Client: The target is a bacterial translation elongation factor-like protein, or possibly one domain of it, and the site spans several strands and their neighbouring loops. The binder is an antibody Fv.

Target sequence: MEIFLGKIKNFYAHIPAIIVELEENLKIGDKIVVKKKNGEERFKQVVESMEIERKKIQEAKAGSEVAILVIGKAKKDDLVYKIIE

Starting design: VH: EVQLQESGPSLVKPSQTLSLTCSVTGDSTEAIAWSWIRKFPGNKLEYMGYIADLGRTGYHPSLKSRISITRDTSKNQHYLQLSSVTTEDTATYYCANFFLDYWGEGTLVTVSA VL: DIVLTQSPATLSVTPGDSVSLSCRASQSVDDELHWYQQKSHESPRLLIKYASTLMSGIPSRFSGSGSGTDFTLSINSVETEDFGMYFCQQDNSEYLTFGGGTKLEIK

The predicted pose of the binder on its target:
Amino acid sequence: MEIFLGKIKNFYAHIPAIIVELEENLKIGDKIVVKKKNGEERFKQVVESMEIERKKIQEAKAGSEVAILVIGKAKKDDLVYKIIE
Amino acid sequence: EVQLQESGPSLVKPSQTLSLTCSVTGDSTEAIAWSWIRKFPGNKLEYMGYIADLGRTGYHPSLKSRISITRDTSKNQHYLQLSSVTTEDTATYYCANFFLDYWGEGTLVTVSA
Amino acid sequence: DIVLTQSPATLSVTPGDSVSLSCRASQSVDDELHWYQQKSHESPRLLIKYASTLMSGIPSRFSGSGSGTDFTLSINSVETEDFGMYFCQQDNSEYLTFGGGTKLEIK
Repeated sequence: MEIFLGKIKNFYAHIPAIIVELEENLKIGDKIVVKKKNGEERFKQVVESMEIERKKIQEAKAGSEVAILVIGKAKKDDLVYKIIE
Repeated sequence: EVQLQESGPSLVKPSQTLSLTCSVTGDSTEAIAWSWIRKFPGNKLEYMGYIADLGRTGYHPSLKSRISITRDTSKNQHYLQLSSVTTEDTATYYCANFFLDYWGEGTLVTVSA
Repeated sequence: DIVLTQSPATLSVTPGDSVSLSCRASQSVDDELHWYQQKSHESPRLLIKYASTLMSGIPSRFSGSGSGTDFTLSINSVETEDFGMYFCQQDNSEYLTFGGGTKLEIK
């Protein structure tokens, strides 16, 4: 089952990393999938590193703007979902 | 607020290893990645590379054989080593956060015999 | 590497003039083009991210436009504090690059 987390606001290709304003809670260890606007999957991963306001965190609440270290290429306005098994 | 400060020798001889420290202070000293950038005489900027969480590093291809970026999170420091330097490595060296919106003051390193 | 070519190399103006600085990419960078200002003896300062988004605290006389390969930084009514170097930077690929810079100087 997939729960919508938000759209990518910024992508930093050289790291890579994404910025998302969360619509749902997210914590280290959660699984996410990044999809193009048309629904096509780019990649899946476990969240292993994220920060808010330049500080590393373990949990982020809905409404937060979070930076997440990612394993693949993405773009602004891509869709991010949390995967719940 | 975060503050970054570069430190290390200002003069290095050719063929030696240039070693610099970036010290991070302030209320948010941890980030998912840290970068090194240098500015050559003549105002050319070069992104050198980064160190990120999970041991991930990324280096400019022209530097990949000579560069190492490491960190010591217990000291809130990250380090740049550039081996086998030449006079072409003379530059002002900056550390920066992952967003590239917070930069250190920069430190001029001159490579000269 | 993506090459960013900035023009002109030097732009000499009187305070109150309006100017445009050009940045051209060797291949499309979509909107992933950012602008920095660097004054003498200072570190680079991020002005504009994603081609046109003005950073907090940057005066509204600065604006950016463009996408793909052609980008412009505009300064309406240049003030004396605006003189210095301006760099564009892209993050559309694995290897982040900067342009060669434009020096904005007083006539």

Consultant: Every structure and outcome here reflects a computed view of the interface, with no laboratory measurement behind it. Binder residues carry VH or VL, target residues have no prefix, and numbering is sequential along each chain.

The target's stretch from N10 to A17 meets both antibody chains. VH also covers a patch including S49, E51, A67 and L69, while acidic binder residues pair with R54, K56, K75 and K76.

Client: The first trial is VH F99Y, in CDR-H3. True or false: it would outperform the starting design in binding the target.

Consultant: True, it is predicted to outperform it. The phenylalanine lies against Y12, I19 and R54. Tyrosine keeps Y12 and R54, trades I19 for E51, and hydrogen bonds to E51. Its added hydroxyl probably gives that carboxylate a partner while the ring goes on packing. This design becomes the incumbent, the best so far, on which the next change is made.

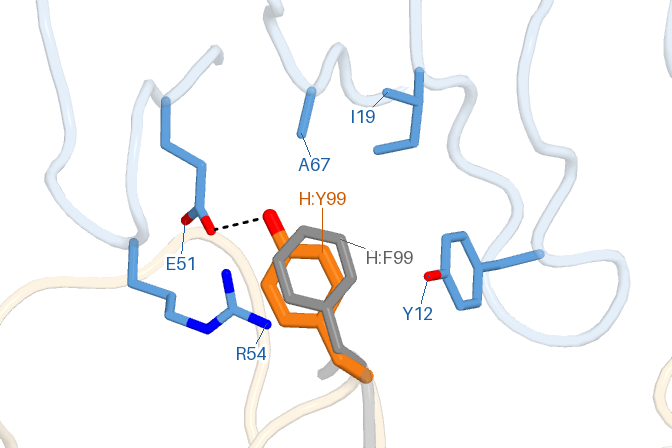
VH F99Y is shown with the old side chain gray, the new one orange, and target residues Y12, I19, E51, R54 and A67 blue. Here and below, any dashes link polar atoms that lie close in one sampled model; the text goes by what most predictions agree on, which may be fewer bonds.

Client: True or false: VL E32Q, in CDR-L1, would cost the binder some binding.

Consultant: False; it gains predicted binding. Both side chains only graze F11, and VL Y50 loses its hydrogen bond to the F11 backbone. The change removes a negative charge, but the contacts don't explain the gain. It is carried forward.

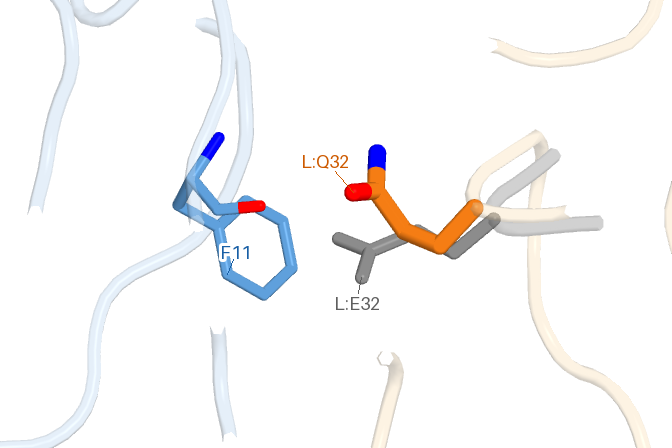
VL E32Q is shown beside target F11.

Client: With VH L54F, in CDR-H2, does the variant bind less or more avidly than the incumbent?

Consultant: About equally avidly, as modelled. Either side chain rests against E48, and the larger ring finds no additional partner. The incumbent stays.

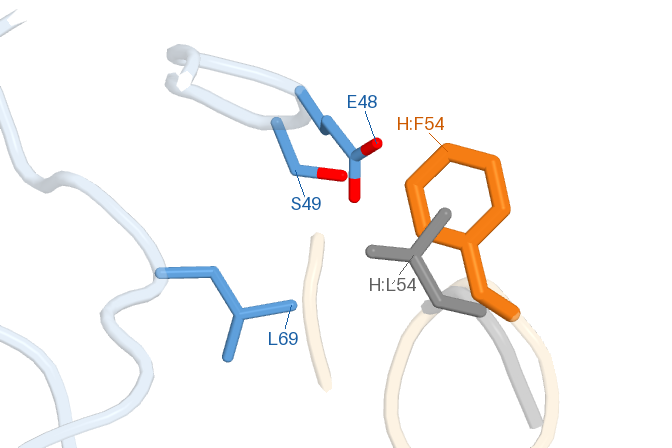
VH L54F is shown with target E48, S49 and L69.

Client: Rate VH R56L, VH Y99I and VL Y50A together: helps, hurts, or neutral?

Consultant: Hurts, and badly, in the prediction. VH R56, in CDR-H2, hydrogen bonds to the backbone of I15, P16 and V70 and leans on L69; a leucine side chain cannot make those bonds and only brushes L69. VH I99 keeps just Y12, losing the E51 bond. VL A50, in CDR-L2, scarcely reaches N10, where the tyrosine packs. Any of these losses could contribute.

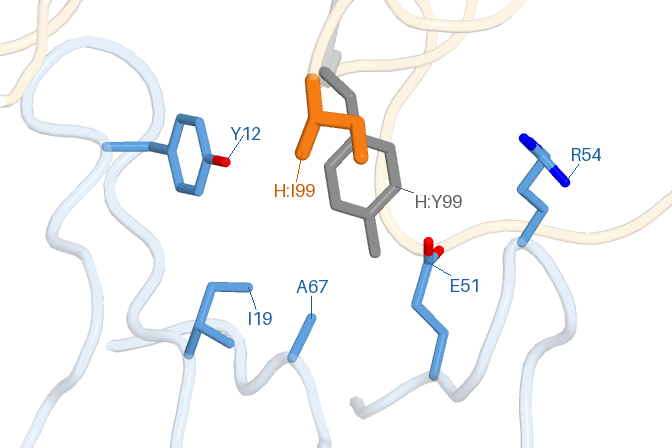
VH Y99I is shown with target Y12, I19, E51, R54 and A67.

Client: Is the interaction likely to be reinforced by VL D91S, in CDR-L3?

Consultant: No, it is predicted to be severely undermined. The aspartate nestles against Y12, A13 and H14, hydrogen bonding to the backbone of the last two and to the H14 side chain. Serine only skims F11 and A13, and the salt bridge from VL D30 to K75 also goes. A short hydroxyl apparently cannot replace a carboxylate that accepts several bonds at once.

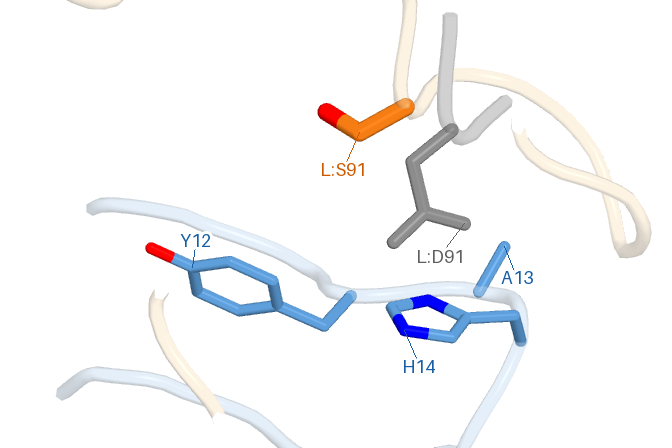
VL D91S is shown with target Y12, A13 and H14.

Client: Weaker or stronger: the binder with VH Y50D, VH D53E and VL L96Y?

Consultant: Much weaker, by prediction. In CDR-H2, VH D50 gains a hydrogen bond to H14 but loses the tyrosine's packing there and its bond to the I15 backbone. VH E53 keeps the S49 bond and K56 salt bridge. In CDR-L3, VL Y96 touches Y12 as well as H14, while VH Y99 stops packing against Y12 and E51. The new ring may crowd its neighbour, though this trial cannot separate the three changes.

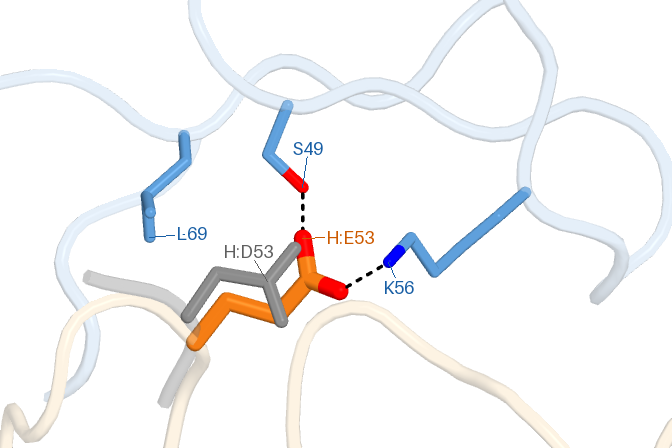
VH D53E is shown with target S49, K56 and L69.

Client: True or false: the VL D91T variant would outperform the incumbent.

Consultant: False, it is expected to underperform by a wide margin. Threonine stays against Y12 but makes none of the aspartate's hydrogen bonds. The bonds from VH Y47 to H14 and VH Y99 to E51 vanish too, and new contacts elsewhere, including packing against I19, seem not to compensate. As with serine, the missing carboxylate is the likely cause.

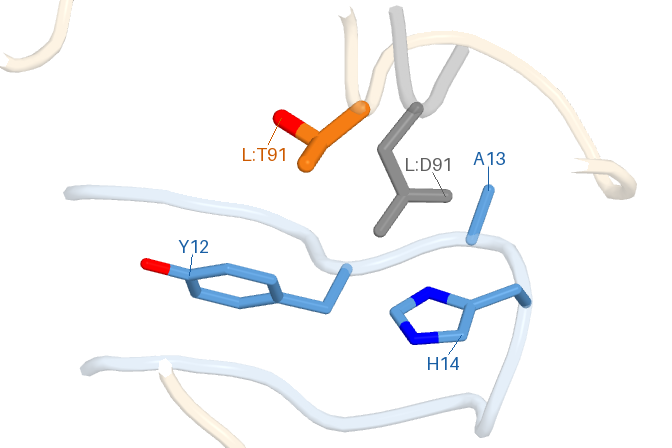
VL D91T is shown with target Y12, A13 and H14.

Client: True or false: VH R56K, VH Y99W and VH Y102Q together would cost some binding.

Consultant: True, predicted binding is lost. VH K56 keeps only the I15 bond of arginine's three backbone bonds. VH W99 still bonds to E51, but packs against I19 and A67, leaving Y12 and R54. VH 102, in CDR-H3, hardly meets R54 either way. Bonds to A13, H14 and K75 also disappear elsewhere, so no one change can take the blame.

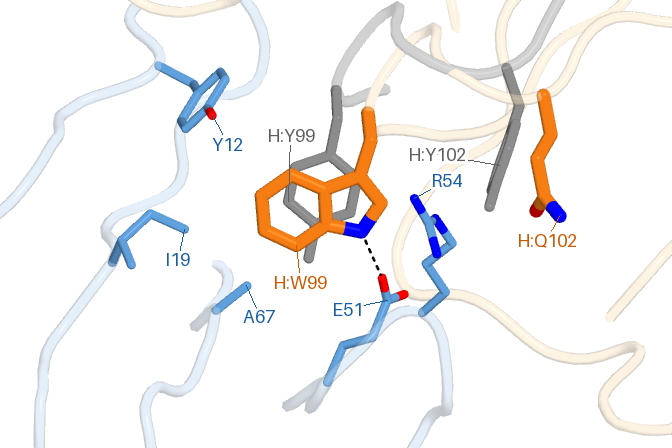
VH Y99W and VH Y102Q are shown with target Y12, I19, E51, R54 and A67.

Client: Would a variant with VH F98L, VL D31N and VL L96H bind less or more avidly?

Consultant: Far less avidly, as computed. VH L98, in CDR-H3, keeps Y12 and I15 but loses A17. VL N31, in CDR-L1, lacks the charge for aspartate's salt bridge to K76. VL H96 stays against H14 and adds a hydrogen bond, yet VL D91 loses its hold on A13. The new bond apparently cannot offset the combined losses.

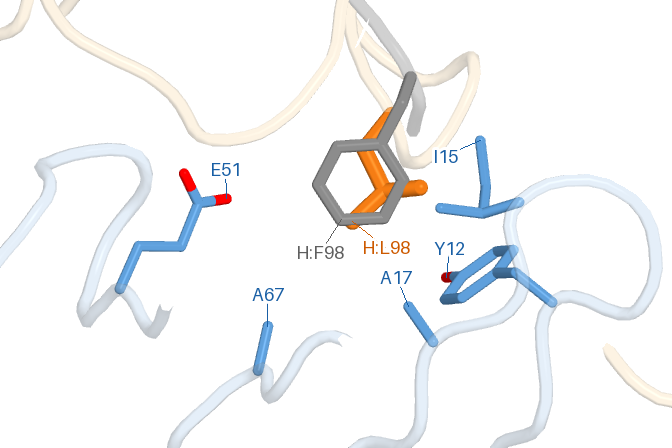
VH F98L is shown with target Y12, I15, A17, E51 and A67.

Client: How do you rate VH Y99F: helps, hurts, or neutral?

Consultant: It hurts predicted binding greatly. This reverses the first change, now with VL Q32 present. Phenylalanine keeps Y12 and R54 and regains I19, but gives up A67 and both the packing and the hydrogen bond with E51. The side chains differ only by the hydroxyl, which supports its importance.

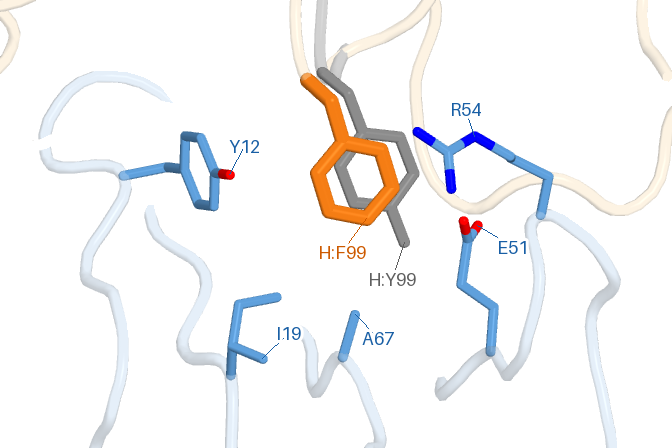
VH Y99F is shown with target Y12, I19, E51, R54 and A67.

Client: Is VH D53P likely to reinforce the interaction?

Consultant: No, the modelled interaction is sharply undermined. Aspartate hydrogen bonds to S49 and forms a salt bridge with K56, whereas proline merely rests against K56. Proline also restricts the backbone and may reshape CDR-H2, which would fit VH R56 losing its bond to V70.

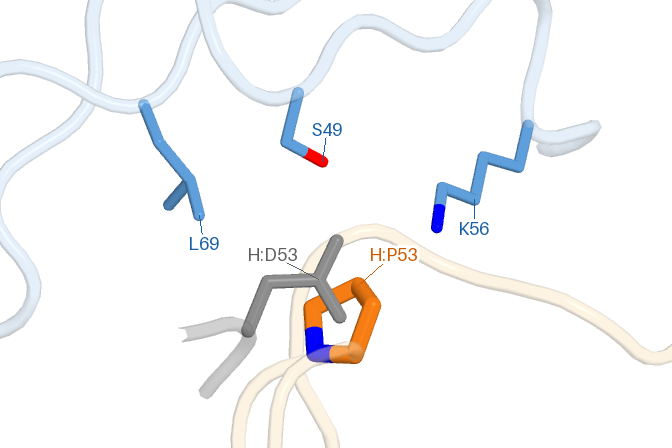
VH D53P is shown with target S49, K56 and L69.

Client: Weaker or stronger with VL D31T?

Consultant: Weaker, in the prediction. The K76 salt bridge dwindles to a glancing contact, and neighbouring VL D30 loses its bridge to K75. Contacts from VH to H14 and E51 also slip. These two target lysines seem to favor an acidic CDR-L1, consistent with the trial containing VL D31N.

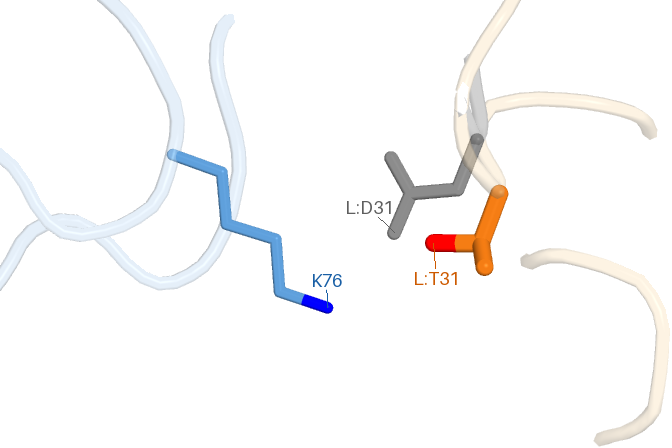
VL D31T is shown beside target K76.

Client: True or false: combining VH A31Q, VL Y50T and VL D91V would outperform the incumbent.

Consultant: False, it is predicted to underperform. VH Q31, in CDR-H1, bonds to the R54 backbone, where alanine only grazes E51 and K56. VL T50 swaps packing against N10 for a hydrogen bond. VL V91 keeps Y12 and makes a backbone-to-backbone bond with A13, but the carboxylate's network is gone, as is the bond from VH Y99 to E51. The new bonds may explain why the loss is smaller than with serine or threonine alone at VL 91.

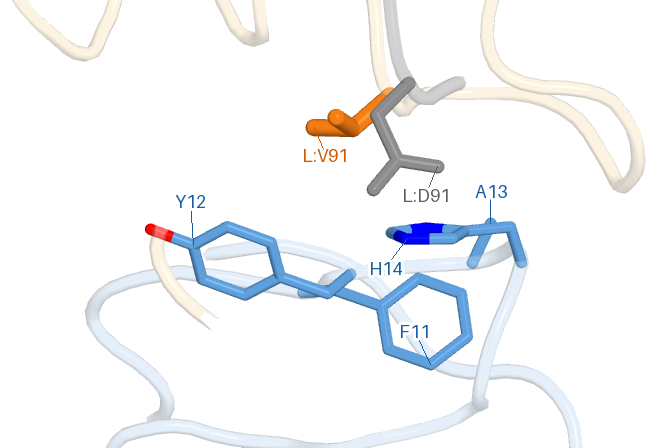
VL D91V is shown with target F11, Y12, A13 and H14.

Client: True or false: VH T29A, VH I32F and VH L54F together would cost some binding.

Consultant: False; computed binding improves. In CDR-H1, VH I32 lies on S49, M50, E51 and L69. Phenylalanine keeps those and reaches A17, K56, A67 and I68, with a backbone bond to E51 also seen in the starting design. VH 29 has no steady target contact either way, and VH L54F alone is about neutral. Fuller packing by VH F32 is thus the plausible explanation, but no trial isolates it. All three changes enter the incumbent.

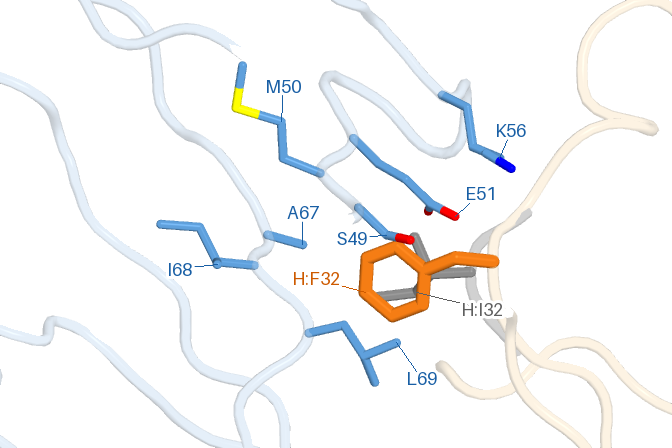
VH I32F is shown with target S49, M50, E51, K56, A67, I68 and L69.

Client: With VH F32R, VH Y99K and VL L96N, does it bind less or more avidly?

Consultant: Far less avidly, by prediction. The variant cannot be placed reliably on the target, so its contacts are unknown. Two well-packed rings become flexible, charged side chains, and the leucine against H14 turns polar, which plausibly removes much of the interface's packing.

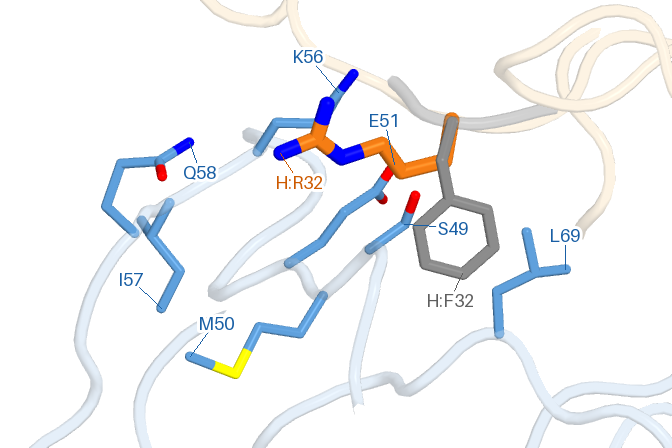
VH F32R, with the variant laid onto the earlier design's pose, is shown near target S49, M50, E51, K56 and L69.

Client: Rate VL Y50L: helps, hurts, or neutral?

Consultant: Neutral, as modelled. Leucine sits against N10 as tyrosine does, suggesting that this contact needs no aromatic ring. The incumbent keeps its tyrosine.

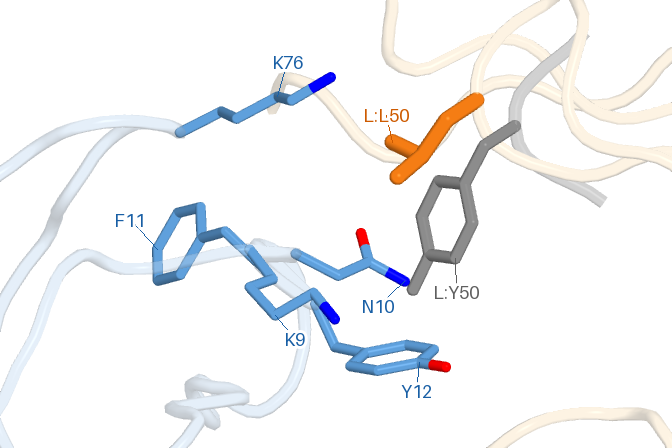
VL Y50L is shown with target K9, N10, F11, Y12 and K76.

Client: Which design is best overall?

Consultant: The one carrying VH T29A, VH I32F, VH L54F, VH F99Y and VL E32Q. It is predicted to bind far better than the starting design, and its interface is modelled with confidence.

Final design: VH: EVQLQESGPSLVKPSQTLSLTCSVTGDSAEAFAWSWIRKFPGNKLEYMGYIADFGRTGYHPSLKSRISITRDTSKNQHYLQLSSVTTEDTATYYCANFYLDYWGEGTLVTVSA VL: DIVLTQSPATLSVTPGDSVSLSCRASQSVDDQLHWYQQKSHESPRLLIKYASTLMSGIPSRFSGSGSGTDFTLSINSVETEDFGMYFCQQDNSEYLTFGGGTKLEIK

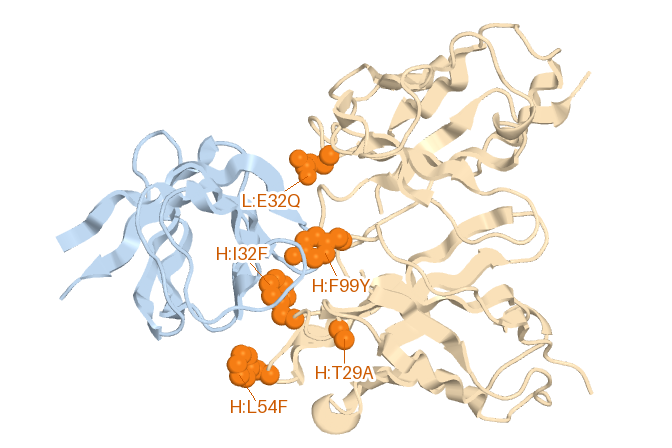
The whole final complex is shown with the target pale blue, the binder pale orange, and side chains that differ from the start as orange spheres.

Client: What does this target want from a binder?

Consultant: The predictions favor aromatic packing supported by well-placed polar groups. VH 99 does best with tyrosine, its ring against Y12 and R54 and its hydroxyl available to E51. Aspartate is favored at VL 91 for the A13 and H14 loop, at VH 53 for S49 and K56, and at VL 31 for K76. Acid is not favored everywhere, since glutamine beats glutamate at VL 32.

Less certainly, because the evidence comes from combined changes, they favor phenylalanine at VH 32 and VH 98 for broad packing, tyrosine at VH 50 and arginine at VH 56 for bonds to the target backbone, and leucine at VL 96 against H14. VH 54 and VL 50 each tolerate leucine or the aromatic residue tried there.

The predictions argue against removing the three anchoring carboxylates, putting proline at VH 53, dropping the hydroxyl at VH 99, or replacing the central rings with smaller or charged side chains, even when a new hydrogen bond appears in exchange.